# Substitutions in an antibody Fv against a DUF771 protein

The target was a DUF771 domain-containing protein from Bacillaceae, possibly a single domain of it. Its site comprised a helical stretch, mixing charged and hydrophobic side chains, and the neighbouring loops. All structures and outcomes here were computed, and no binding was measured.

Target sequence: MSKVWWSMQDLKERTGYSEDWLKENILLHPRYRQMLDLENGGFVYYPERKGERWCFIASQMEEFLQKHFRDIFTKKGDTHANQKPLVR

Starting Fv: VH: QVQLQQSGPRLVRPSQTLSLTCAISGDSISSSFNRWSWIRQSPSRGLEWLGRTPGSSSSYNDYAVSVKSRITVNPDTSRNQFTLQLNSVTPEDTALYYCARVDLRGSSARYAFDYWGQGTLVTVSS VL: QSALTQPASVSGSPGQSITISCTGTSSDVGYGDLVSWYQQHPDKAPKVLLYEVSKRPSGVSSRFSGSKSGNTASLTISGLQAEDQADYHCSSLTETNTWVFGGGTKLTVL

The predicted pose of the binder on its target:
């Protein structure tokens, strides 16, 4: 079953990382937020008010994760040595 | 209404550990969009960012390269505060130390230090 | 030594406009639009004036404006007033998710 729009739960399941890891290393990271944020012409809705949910265009998020995999895991100074994926 | 209140010793001997505390009111240290930093200021170097914690866990702390080998920032969720520990200090660590908040959501100013502590002048001298 | 270069001092007369530059590299100021500016009066903590290059927090006068071209950001203060006499600091989030600051600029209102 192919979802068109992902929630944060979907992103966690697809990547195997915790929400905090995804935020620190991808979603709120300055390198990627400028590309991802809908406000900047990207494909991720960033919550602005309490109770709002994240939303991702699934196909573009998959393409982004594939394209940037090496950069995300090899960027010196951005990768926390103590971090491990959490399956949630 | 967010306020950051600093405390800690103002005189530290060389080779000892500098320890400061920043207590937070009007906000939660574990808020997922906030980041909590230590910044120092001296006449020779101006403002210098030292490091930060997201507050929920020290596993996601980030530190400036210049102090990375000597610094620890410890969040304490039960007391709603975070501490700076800077080991093996020298007179070059003499500075006015600030704690400060970054709000990544943009409720007032995002990706910027929108609330600062009052500052603590720490002197490192024999 | 500071990571970002600012002039050590600038001066202007009441009513004039002044501009303070902040020059970095493609890894900080030139990397993204996460440049911020702070005003600091004597014996006070810095106060944010601008974020994301040119955005003003609520309560900051429209006399303060910002811009960026390449690796250089600029703060412009129009209609200079006596209370603008202060130190001004620029800051940038780097591509490695660290913060760097300029050396600061002392503004004197003549």
């Amino acid at each position: 079953m192919s979802k068109v729009w992902w929630s944060m739960q979907d992103l966690k399941e697809r990547t195997g990382y915790s929400e905090d890891w995804l935020k620190e290393n991808i979603l709120l990271h300055p390198r990627y937020r400028q590309m991802l944020d809908l406000e900047n012409g990207g494909f991720v809705y960033y919550p602005e008010r309490k109770g709002e949910r994240w939303c991702f265009i699934a196909s573009q998020m998959e393409e982004f994760l594939q394209k940037h995999f090496r950069d995300i895991f090899t960027k010196k100074g951005d990768t926390h040595a103590n971090q491990k994926p959490l399956v949630r | 209404q967010v306020q950051l209140q600093q405390s800690g010793p103002r005189l530290v001997r060389p080779s000892q550990t500098l320890s400061l505390t920043c207590a937070i009111s009007g906000d939660s240290i574990s808020s997922s969009f906030n980041r909590w930093s230590w910044i120092r200021q001296s006449p020779s170097r101006g403002l210098e960012w030292l490091g930060r914690t997201p507050g929920s866990s020290s596993s996601y702390n980030d530190y400036a390269v210049s102090v990375k080998s000597r610094i620890t920032v410890n969040p304490d969720t039960s007391r709603n505060q975070f501490t700076l520990q800077l080991n093996s200090v020298t007179p070059e660590d003499t500075a006015l130390y600030y704690c400060a908040r970054v709000d990544l959501r943009g409720s007032s100013a995002r990706y910027a230090f929108d609330y600062w502590g009052q500052g603590t002048l720490v002197t490192v001298s024999s | 030594q500071s990571a970002l270069t600012q002039p050590a001092s600038v001066s202007g007369s009441p009513g004039q406009s002044i501009t303070i530059s902040c020059t970095g590299t493609s890894s900080d100021v030139g990397y993204g639009d996460l440049v911020s500016w702070y005003q600091q009066h004597p014996d006070k903590a810095p106060k944010v004036l601008l974020y994301e290059v040119s955005k003003r927090p609520s309560g900051v006068s429209s006399r303060f404006s910002g811009s960026k071209s390449g690796n250089t950001a600029s703060l412009t203060i129009s209609g200079l007033q006596a209370e603008d006499q202060a130190d001004y600091h620029c800051s940038s989030l780097t591509e490695t998710n660290t913060w760097v600051f300029g050396g600061g600029t002392k503004l004197t209102v003549l």

Numbering ran sequentially along each chain. In the starting model, the heavy chain covered target Glu24, Leu28 and Arg33, while the light chain lay over target Pro30 and Arg31. Each step modified the current lead, initially this Fv.

## Step 1: heavy-chain R35L and light-chain Y31T

With heavy-chain R35L and light-chain Y31T, the predicted hold on the target was far weaker. Heavy-chain Arg35 had formed a salt bridge with target Glu24, while light-chain Tyr31 had rested against target Arg31 and hydrogen-bonded to its backbone. The variant could not be placed reliably. Leucine cannot balance a carboxylate and threonine has less reach, so either could have contributed.

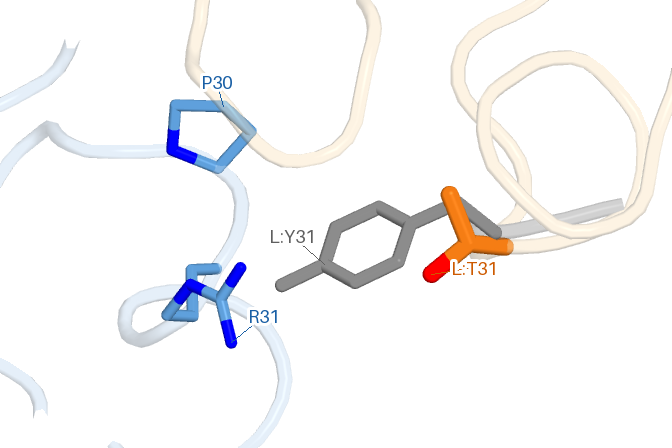
Light-chain Y31T overlaid on the earlier pose near target Pro30 and Arg31, with the old side chain gray, the new one orange and target residues blue. Throughout, dashed lines are the polar contacts of just the one model drawn; the text follows the consensus of the predictions, so the two can differ.

## Step 2: heavy-chain F33Y and Y111W

When heavy-chain F33Y and Y111W were introduced, predicted binding was greatly weakened. Heavy-chain Phe33 had lain against target Leu28 and Trp54, and heavy-chain Tyr111 had hydrogen-bonded to target Arg33 and the Leu28 backbone. No trustworthy arrangement emerged, so I could only suspect that the added hydroxyl or the larger indole fitted poorly.

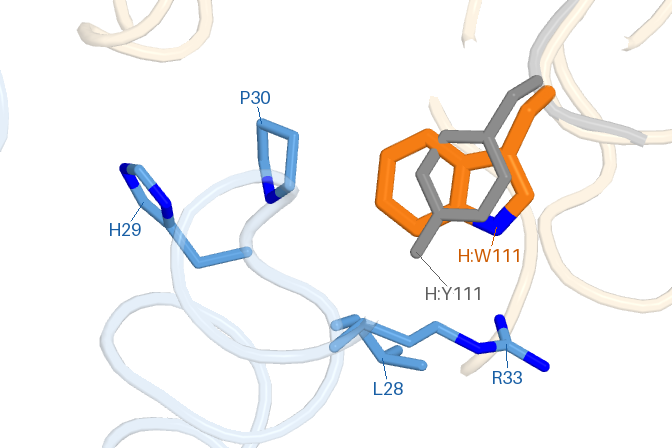
Heavy-chain Y111W overlaid on the earlier pose near target Leu28, Pro30 and Arg33.

## Step 3: heavy-chain Y60F and R105P

Given heavy-chain Y60F and R105P, the variant was expected to fall short of the current lead. Heavy-chain Tyr60 had nestled among target Asp20, Trp21, Glu24, His80 and Gln83, and heavy-chain Arg105 against target Glu48. Proline might have distorted CDR-H3, but the modelled complex was uncertain and the two effects could not be separated.

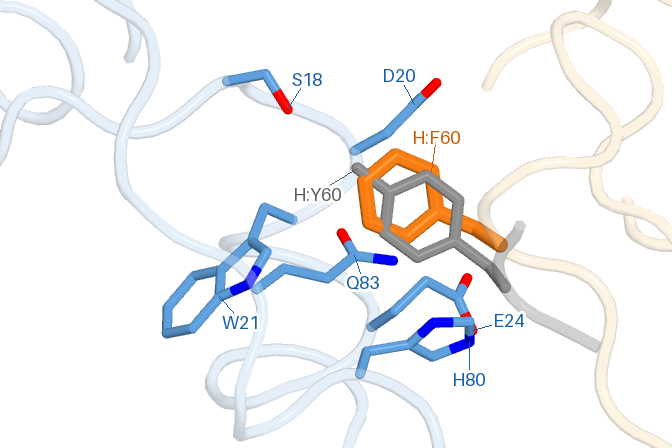
Heavy-chain Y60F among target Asp20, Trp21, Glu24 and His80.

## Step 4: heavy-chain S32G and light-chain G32Y

The variant with heavy-chain S32G and light-chain G32Y looked like a far better binder in the prediction and became the current lead. Light-chain Gly32, in CDR-L1, had only grazed target Gln34, whereas tyrosine covered target Pro30 and Arg31, taking over the Arg31 packing from light-chain Tyr31. The heavy-chain glycine gave up serine's hydrogen bond to target Lys23.

Elsewhere, heavy-chain Ser56 gained a hydrogen bond to target Asp20, and heavy-chain Tyr111 closed onto target Pro30. Aromatic faces suit proline rings, which offered a plausible explanation, although neither substitution was tested alone.

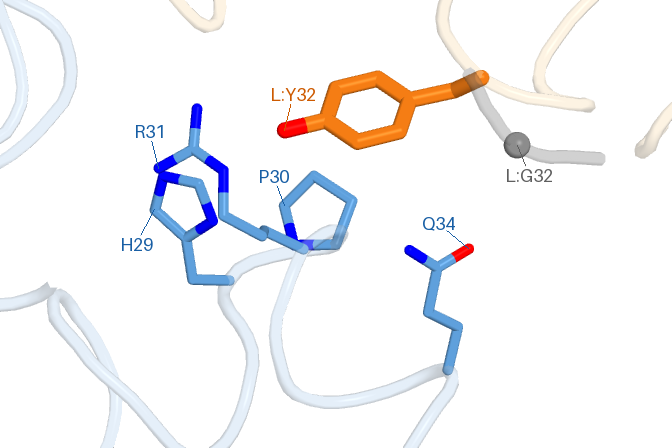
Light-chain G32Y beside target Pro30, Arg31 and Gln34.

## Step 5: heavy-chain F33D and light-chain N97I

Introducing heavy-chain F33D and light-chain N97I gave looser predicted binding. Heavy-chain Phe33 had contacted target Lys23, Leu28, Pro47 and Trp54, but aspartate offered only a salt bridge to that lysine. The light-chain isoleucine pressed against target His29, Pro30 and Asp78, which asparagine had merely brushed. These gains probably did not repay the lost aromatic packing.

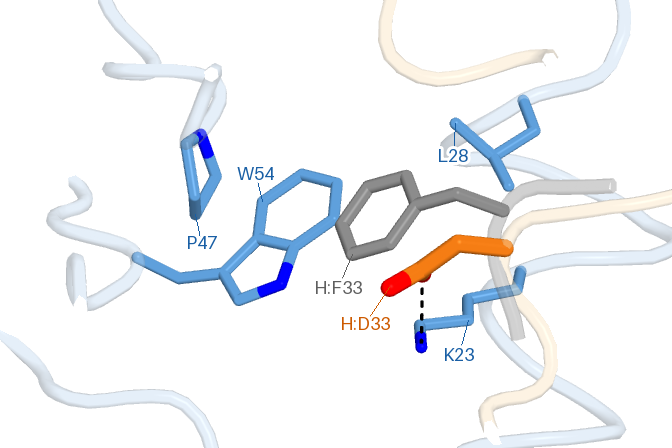
Heavy-chain F33D facing target Lys23, Leu28, Pro47 and Trp54.

## Step 6: heavy-chain Y60S and light-chain Y32L

Against the current lead, heavy-chain Y60S with light-chain Y32L ranked far lower for predicted binding. The serine kept a backbone hydrogen bond to target His80 but lost the ring's broad packing around target Trp21. The leucine still met target Pro30 but no longer covered Arg31. Both substitutions removed aromatic surface, the likely cost.

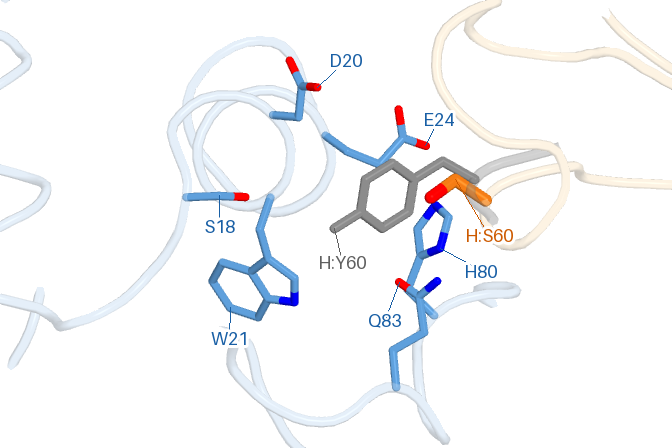
Heavy-chain Y60S near target Trp21, Glu24, His80 and Gln83.

## Step 7: light-chain Y31D and N97H

With light-chain Y31D and N97H, the modelled hold was weaker. Light-chain position 31 stayed peripheral, skimming target Gln34 instead of Arg31, while histidine sat more closely on target His29 and Pro30 than asparagine had. The contacts did not explain the decline.

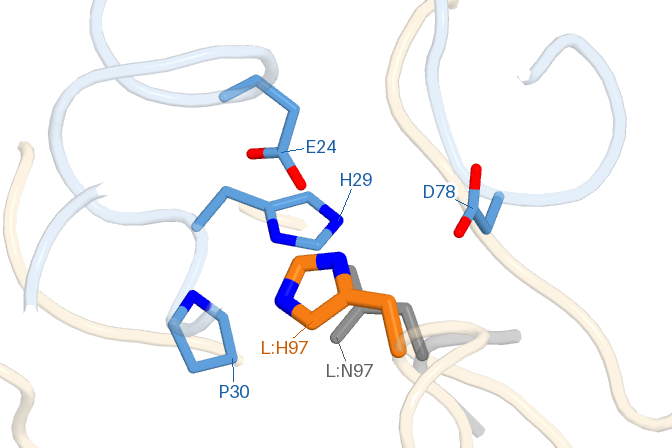
Light-chain N97H beside target His29, Pro30 and Asp78.

## Step 8: heavy-chain R110I and light-chain N97F

When heavy-chain R110I and light-chain N97F entered the current lead, computed binding was weakened. Heavy-chain Arg110 had paired with target Glu39, despite the nearby positive charge of target Arg33, and isoleucine found no lasting contact. The light-chain phenylalanine added packing on target Glu24, His29 and Pro30, but heavy-chain Tyr60 left that glutamate and heavy-chain Tyr111 left the proline. Either the missing salt bridge or crowding could have been responsible.

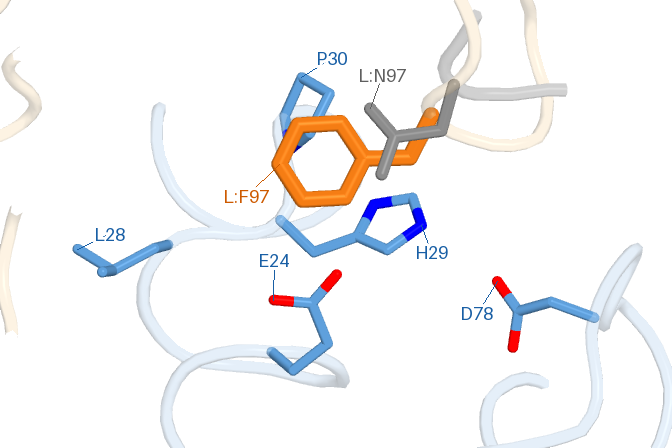
Light-chain N97F near target Glu24, His29 and Pro30.

## Step 9: heavy-chain S56N and N61S

Given heavy-chain S56N and N61S, the variant was expected to roughly equal the current lead, which was retained. The new asparagine preserved the hydrogen bond to target Asp20 and picked up packing there as heavy-chain Tyr60 lost it. Heavy-chain position 61 remained at the fringe of target His80. These small polar residues seemed largely interchangeable.

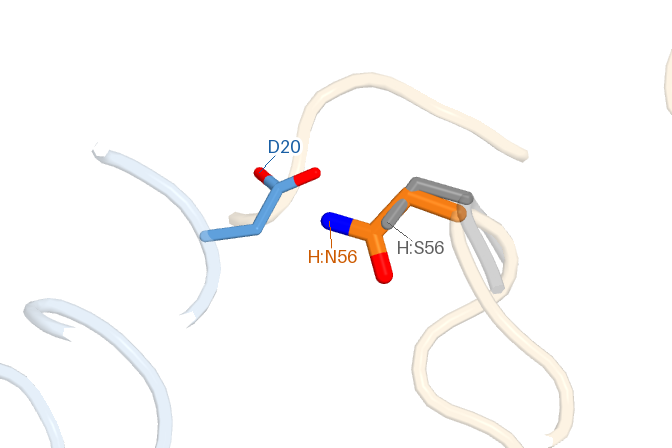
Heavy-chain S56N next to target Asp20.

## Step 10: heavy-chain L104F and light-chain N97E

The variant with heavy-chain L104F and light-chain N97E looked like a worse binder in the model. Phenylalanine kept leucine's contact with target Leu28 and its backbone hydrogen bond to target Arg33, but heavy-chain Phe33 lost its own Leu28 contact, perhaps through competition for space. The light-chain glutamate settled on target His29, and heavy-chain Tyr111 slipped off target Pro30.

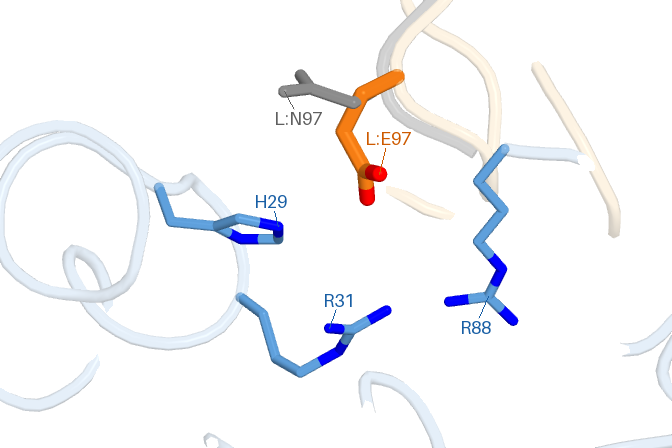
Light-chain N97E near target His29 and Arg31, with the old binder overlaid on the new pose.

## Step 11: heavy-chain S56Y and S59N

On introducing heavy-chain S56Y and S59N, we saw looser predicted binding. Tyrosine leaned on target Asp20 but hydrogen-bonded to target Glu24 instead, and asparagine lost the backbone hydrogen bond between heavy-chain Ser59 and target Gln83. Packing around target Pro30 also thinned, suggesting that extra bulk in CDR-H2 disturbed the wider fit.

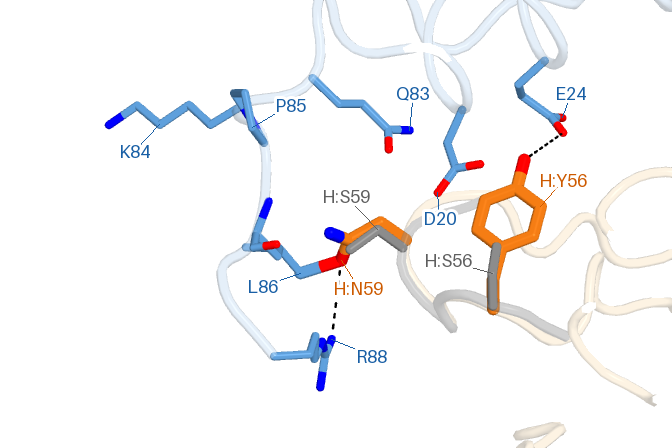
Heavy-chain S56Y and S59N near target Asp20, Glu24, Gln83 and Leu86.

## Step 12: heavy-chain Y60F and light-chain L93V

Benchmarked against the current lead, heavy-chain Y60F with light-chain L93V ranked higher for predicted binding, and both were carried forward. Phenylalanine retained all of tyrosine's packing partners, though not its backbone hydrogen bond to target His80. The shorter valine drew back from target Pro30.

No new contact explained the gain. The hydroxyl appeared dispensable, which cast suspicion on heavy-chain R105P in step 3, although the backgrounds differed.

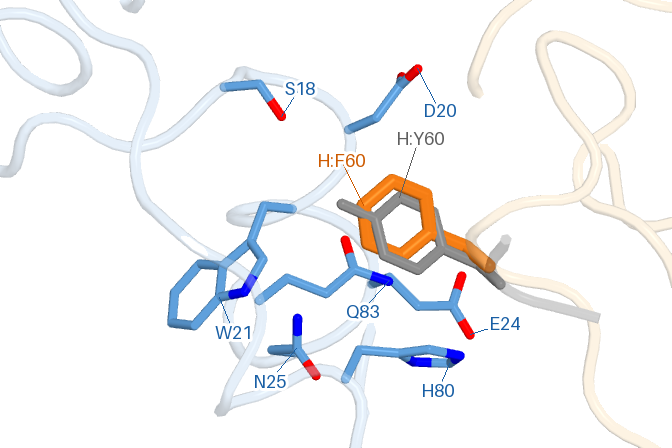
Heavy-chain Y60F among target Asp20, Trp21, Glu24, His80 and Gln83.

## Step 13: heavy-chain L104Y and R110E

With heavy-chain L104Y and R110E, the predicted hold was far weaker. Heavy-chain Leu104 had rested on target Leu28, and heavy-chain Arg110 had paired with target Glu39. The variant had no dependable placement, but charge reversal could have turned that attraction into repulsion, and tyrosine may have crowded the hydrophobic patch.

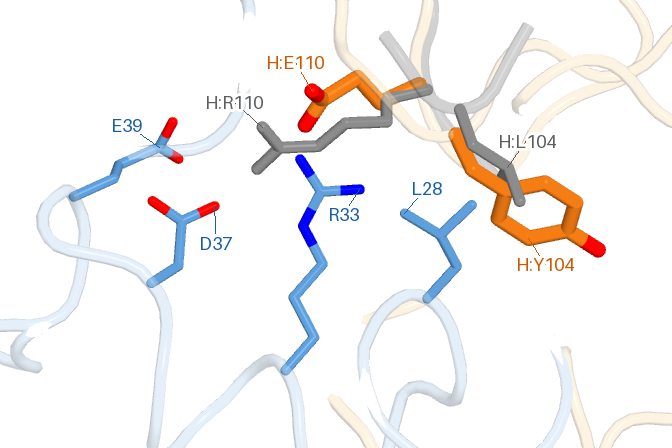
Heavy-chain L104Y and R110E overlaid on the earlier pose near target Leu28, Arg33, Asp37 and Glu39.

## Step 14: light-chain Y32F and T96N

When light-chain Y32F and T96N were introduced, predicted binding was essentially unchanged, and the current lead stayed. Phenylalanine still covered target Pro30 and Arg31 without tyrosine's hydrogen bond to the Arg31 backbone, suggesting that the ring mattered more than the hydroxyl. Asparagine firmed up a marginal contact with target Gly77, while heavy-chain Phe60 lost its packing on target Gln83.

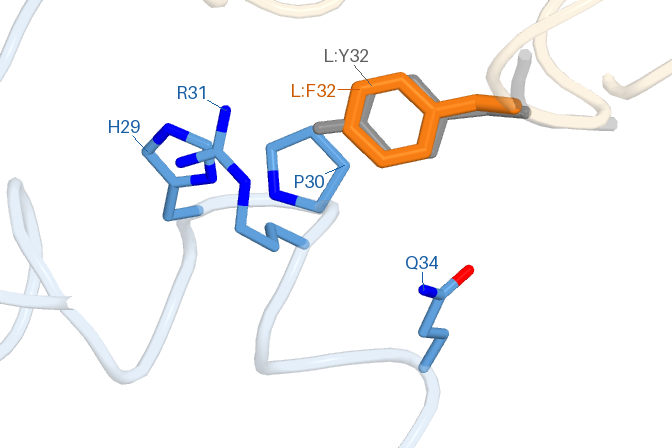
Light-chain Y32F beside target Pro30 and Arg31.

## Step 15: heavy-chain F60D and N61L

Given heavy-chain F60D and N61L, the variant was expected to fall far short of the current lead. Aspartate kept none of the ring's contacts, plausibly repelled by target Asp20 and Glu24. Leucine traded a backbone hydrogen bond to target His80 for packing on target Asp78 and Ala81. The Fv shifted, and the salt bridge from heavy-chain Arg35 to target Glu24 was lost.

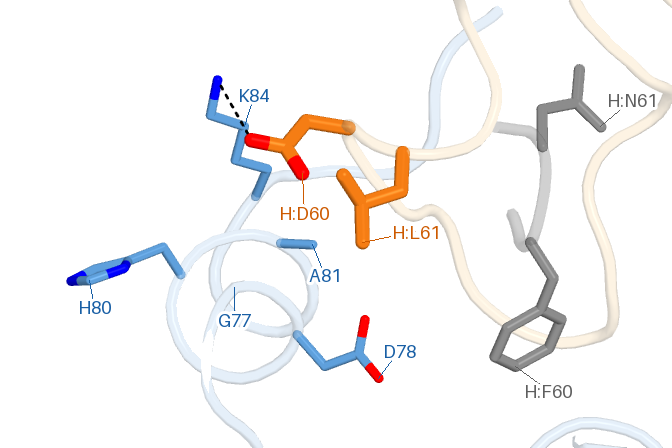
Heavy-chain F60D and N61L near target Asp78, His80 and Ala81, with the old binder overlaid on the new pose.

## Step 16: heavy-chain F60V and R105N

The heavy-chain F60V and R105N variant looked like a much poorer binder in the prediction. Valine still touched target Asp20, Trp21 and Glu24 but no longer spanned to His80 and Gln83. Heavy-chain Arg105 had lain along target Glu48 and Arg49, whereas asparagine scarcely reached that loop. Both replacements were probably too short.

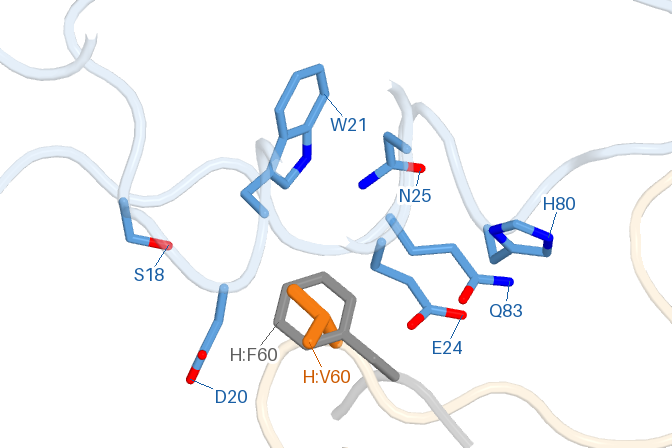
Heavy-chain F60V near target Asp20, Trp21, Glu24 and His80.

## Step 17: heavy-chain G32L and Y111F

Introducing heavy-chain G32L and Y111F gave much looser predicted binding. Leucine replaced glycine's backbone hydrogen bond to target Lys23 with packing on target Lys23, Pro47 and Trp54, apparently displacing heavy-chain Phe33 from the tryptophan. Heavy-chain Phe111 stayed against target Pro30 and Arg33 but could not hydrogen-bond to the Leu28 backbone. Crowding, the missing hydroxyl or both could have accounted for the loss.

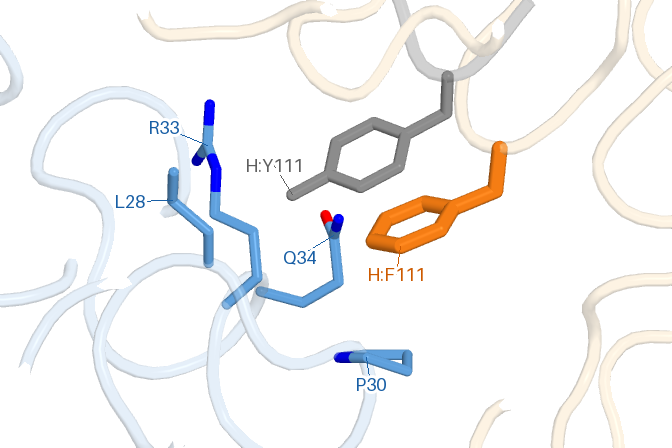
Heavy-chain Y111F beside target Leu28, Pro30 and Arg33.

## Step 18: heavy-chain S56N and F60I

Compared with the current lead, heavy-chain S56N with F60I ranked lower for predicted binding. Asparagine again kept the hydrogen bond to target Asp20, while isoleucine retained packing on target Asp20, Glu24 and His80 but missed Trp21 and Gln83. Since heavy-chain S56N had been tolerated in step 9, losing the ring was the likelier cause.

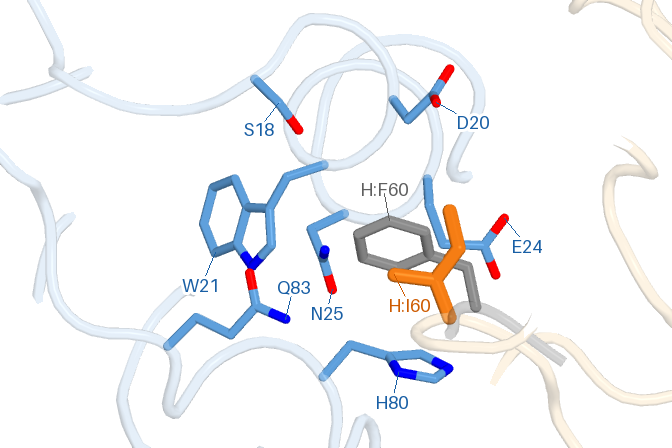
Heavy-chain F60I among target Asp20, Trp21, His80 and Gln83.

## The resulting design

The best design came from step 12 and was predicted to bind far better than the start. It carried heavy-chain S32G and Y60F with light-chain G32Y and L93V.

Final Fv: VH: QVQLQQSGPRLVRPSQTLSLTCAISGDSISSGFNRWSWIRQSPSRGLEWLGRTPGSSSSFNDYAVSVKSRITVNPDTSRNQFTLQLNSVTPEDTALYYCARVDLRGSSARYAFDYWGQGTLVTVSS VL: QSALTQPASVSGSPGQSITISCTGTSSDVGYYDLVSWYQQHPDKAPKVLLYEVSKRPSGVSSRFSGSKSGNTASLTISGLQAEDQADYHCSSVTETNTWVFGGGTKLTVL

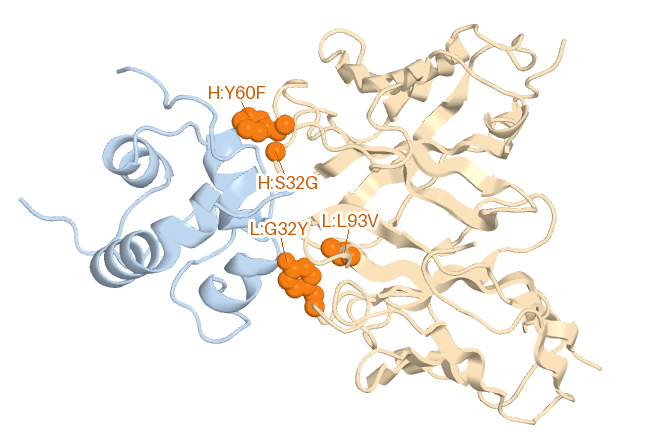
The final complex, with the target pale blue, the binder pale orange and side chains that differ from the start as orange spheres.

## What this target wanted from a binder

The predictions favored aromatic rings across the site: phenylalanine at heavy-chain 60 between target Trp21 and His80, phenylalanine at heavy-chain 33 over target Leu28 and Trp54, and tyrosine or phenylalanine at light-chain 32 against target Pro30 and Arg31. Heavy-chain Tyr111 combined packing on that proline with a hydrogen bond to the target backbone.

Around these rings, they favored heavy-chain Arg35 and Arg110 opposite target Glu24 and Glu39, the long heavy-chain Arg105 along target Glu48, and a small hydrogen-bond donor at heavy-chain 56 for target Asp20.

They disfavored shrinking heavy-chain 60, putting acids at heavy-chain 33, 60 or 110, and adding bulk at heavy-chain 32, 56 or 104 or light-chain 97. Because substitutions came in pairs, these preferences remained inferences, but extra contacts repeatedly failed to improve predicted binding when neighbouring residues lost theirs.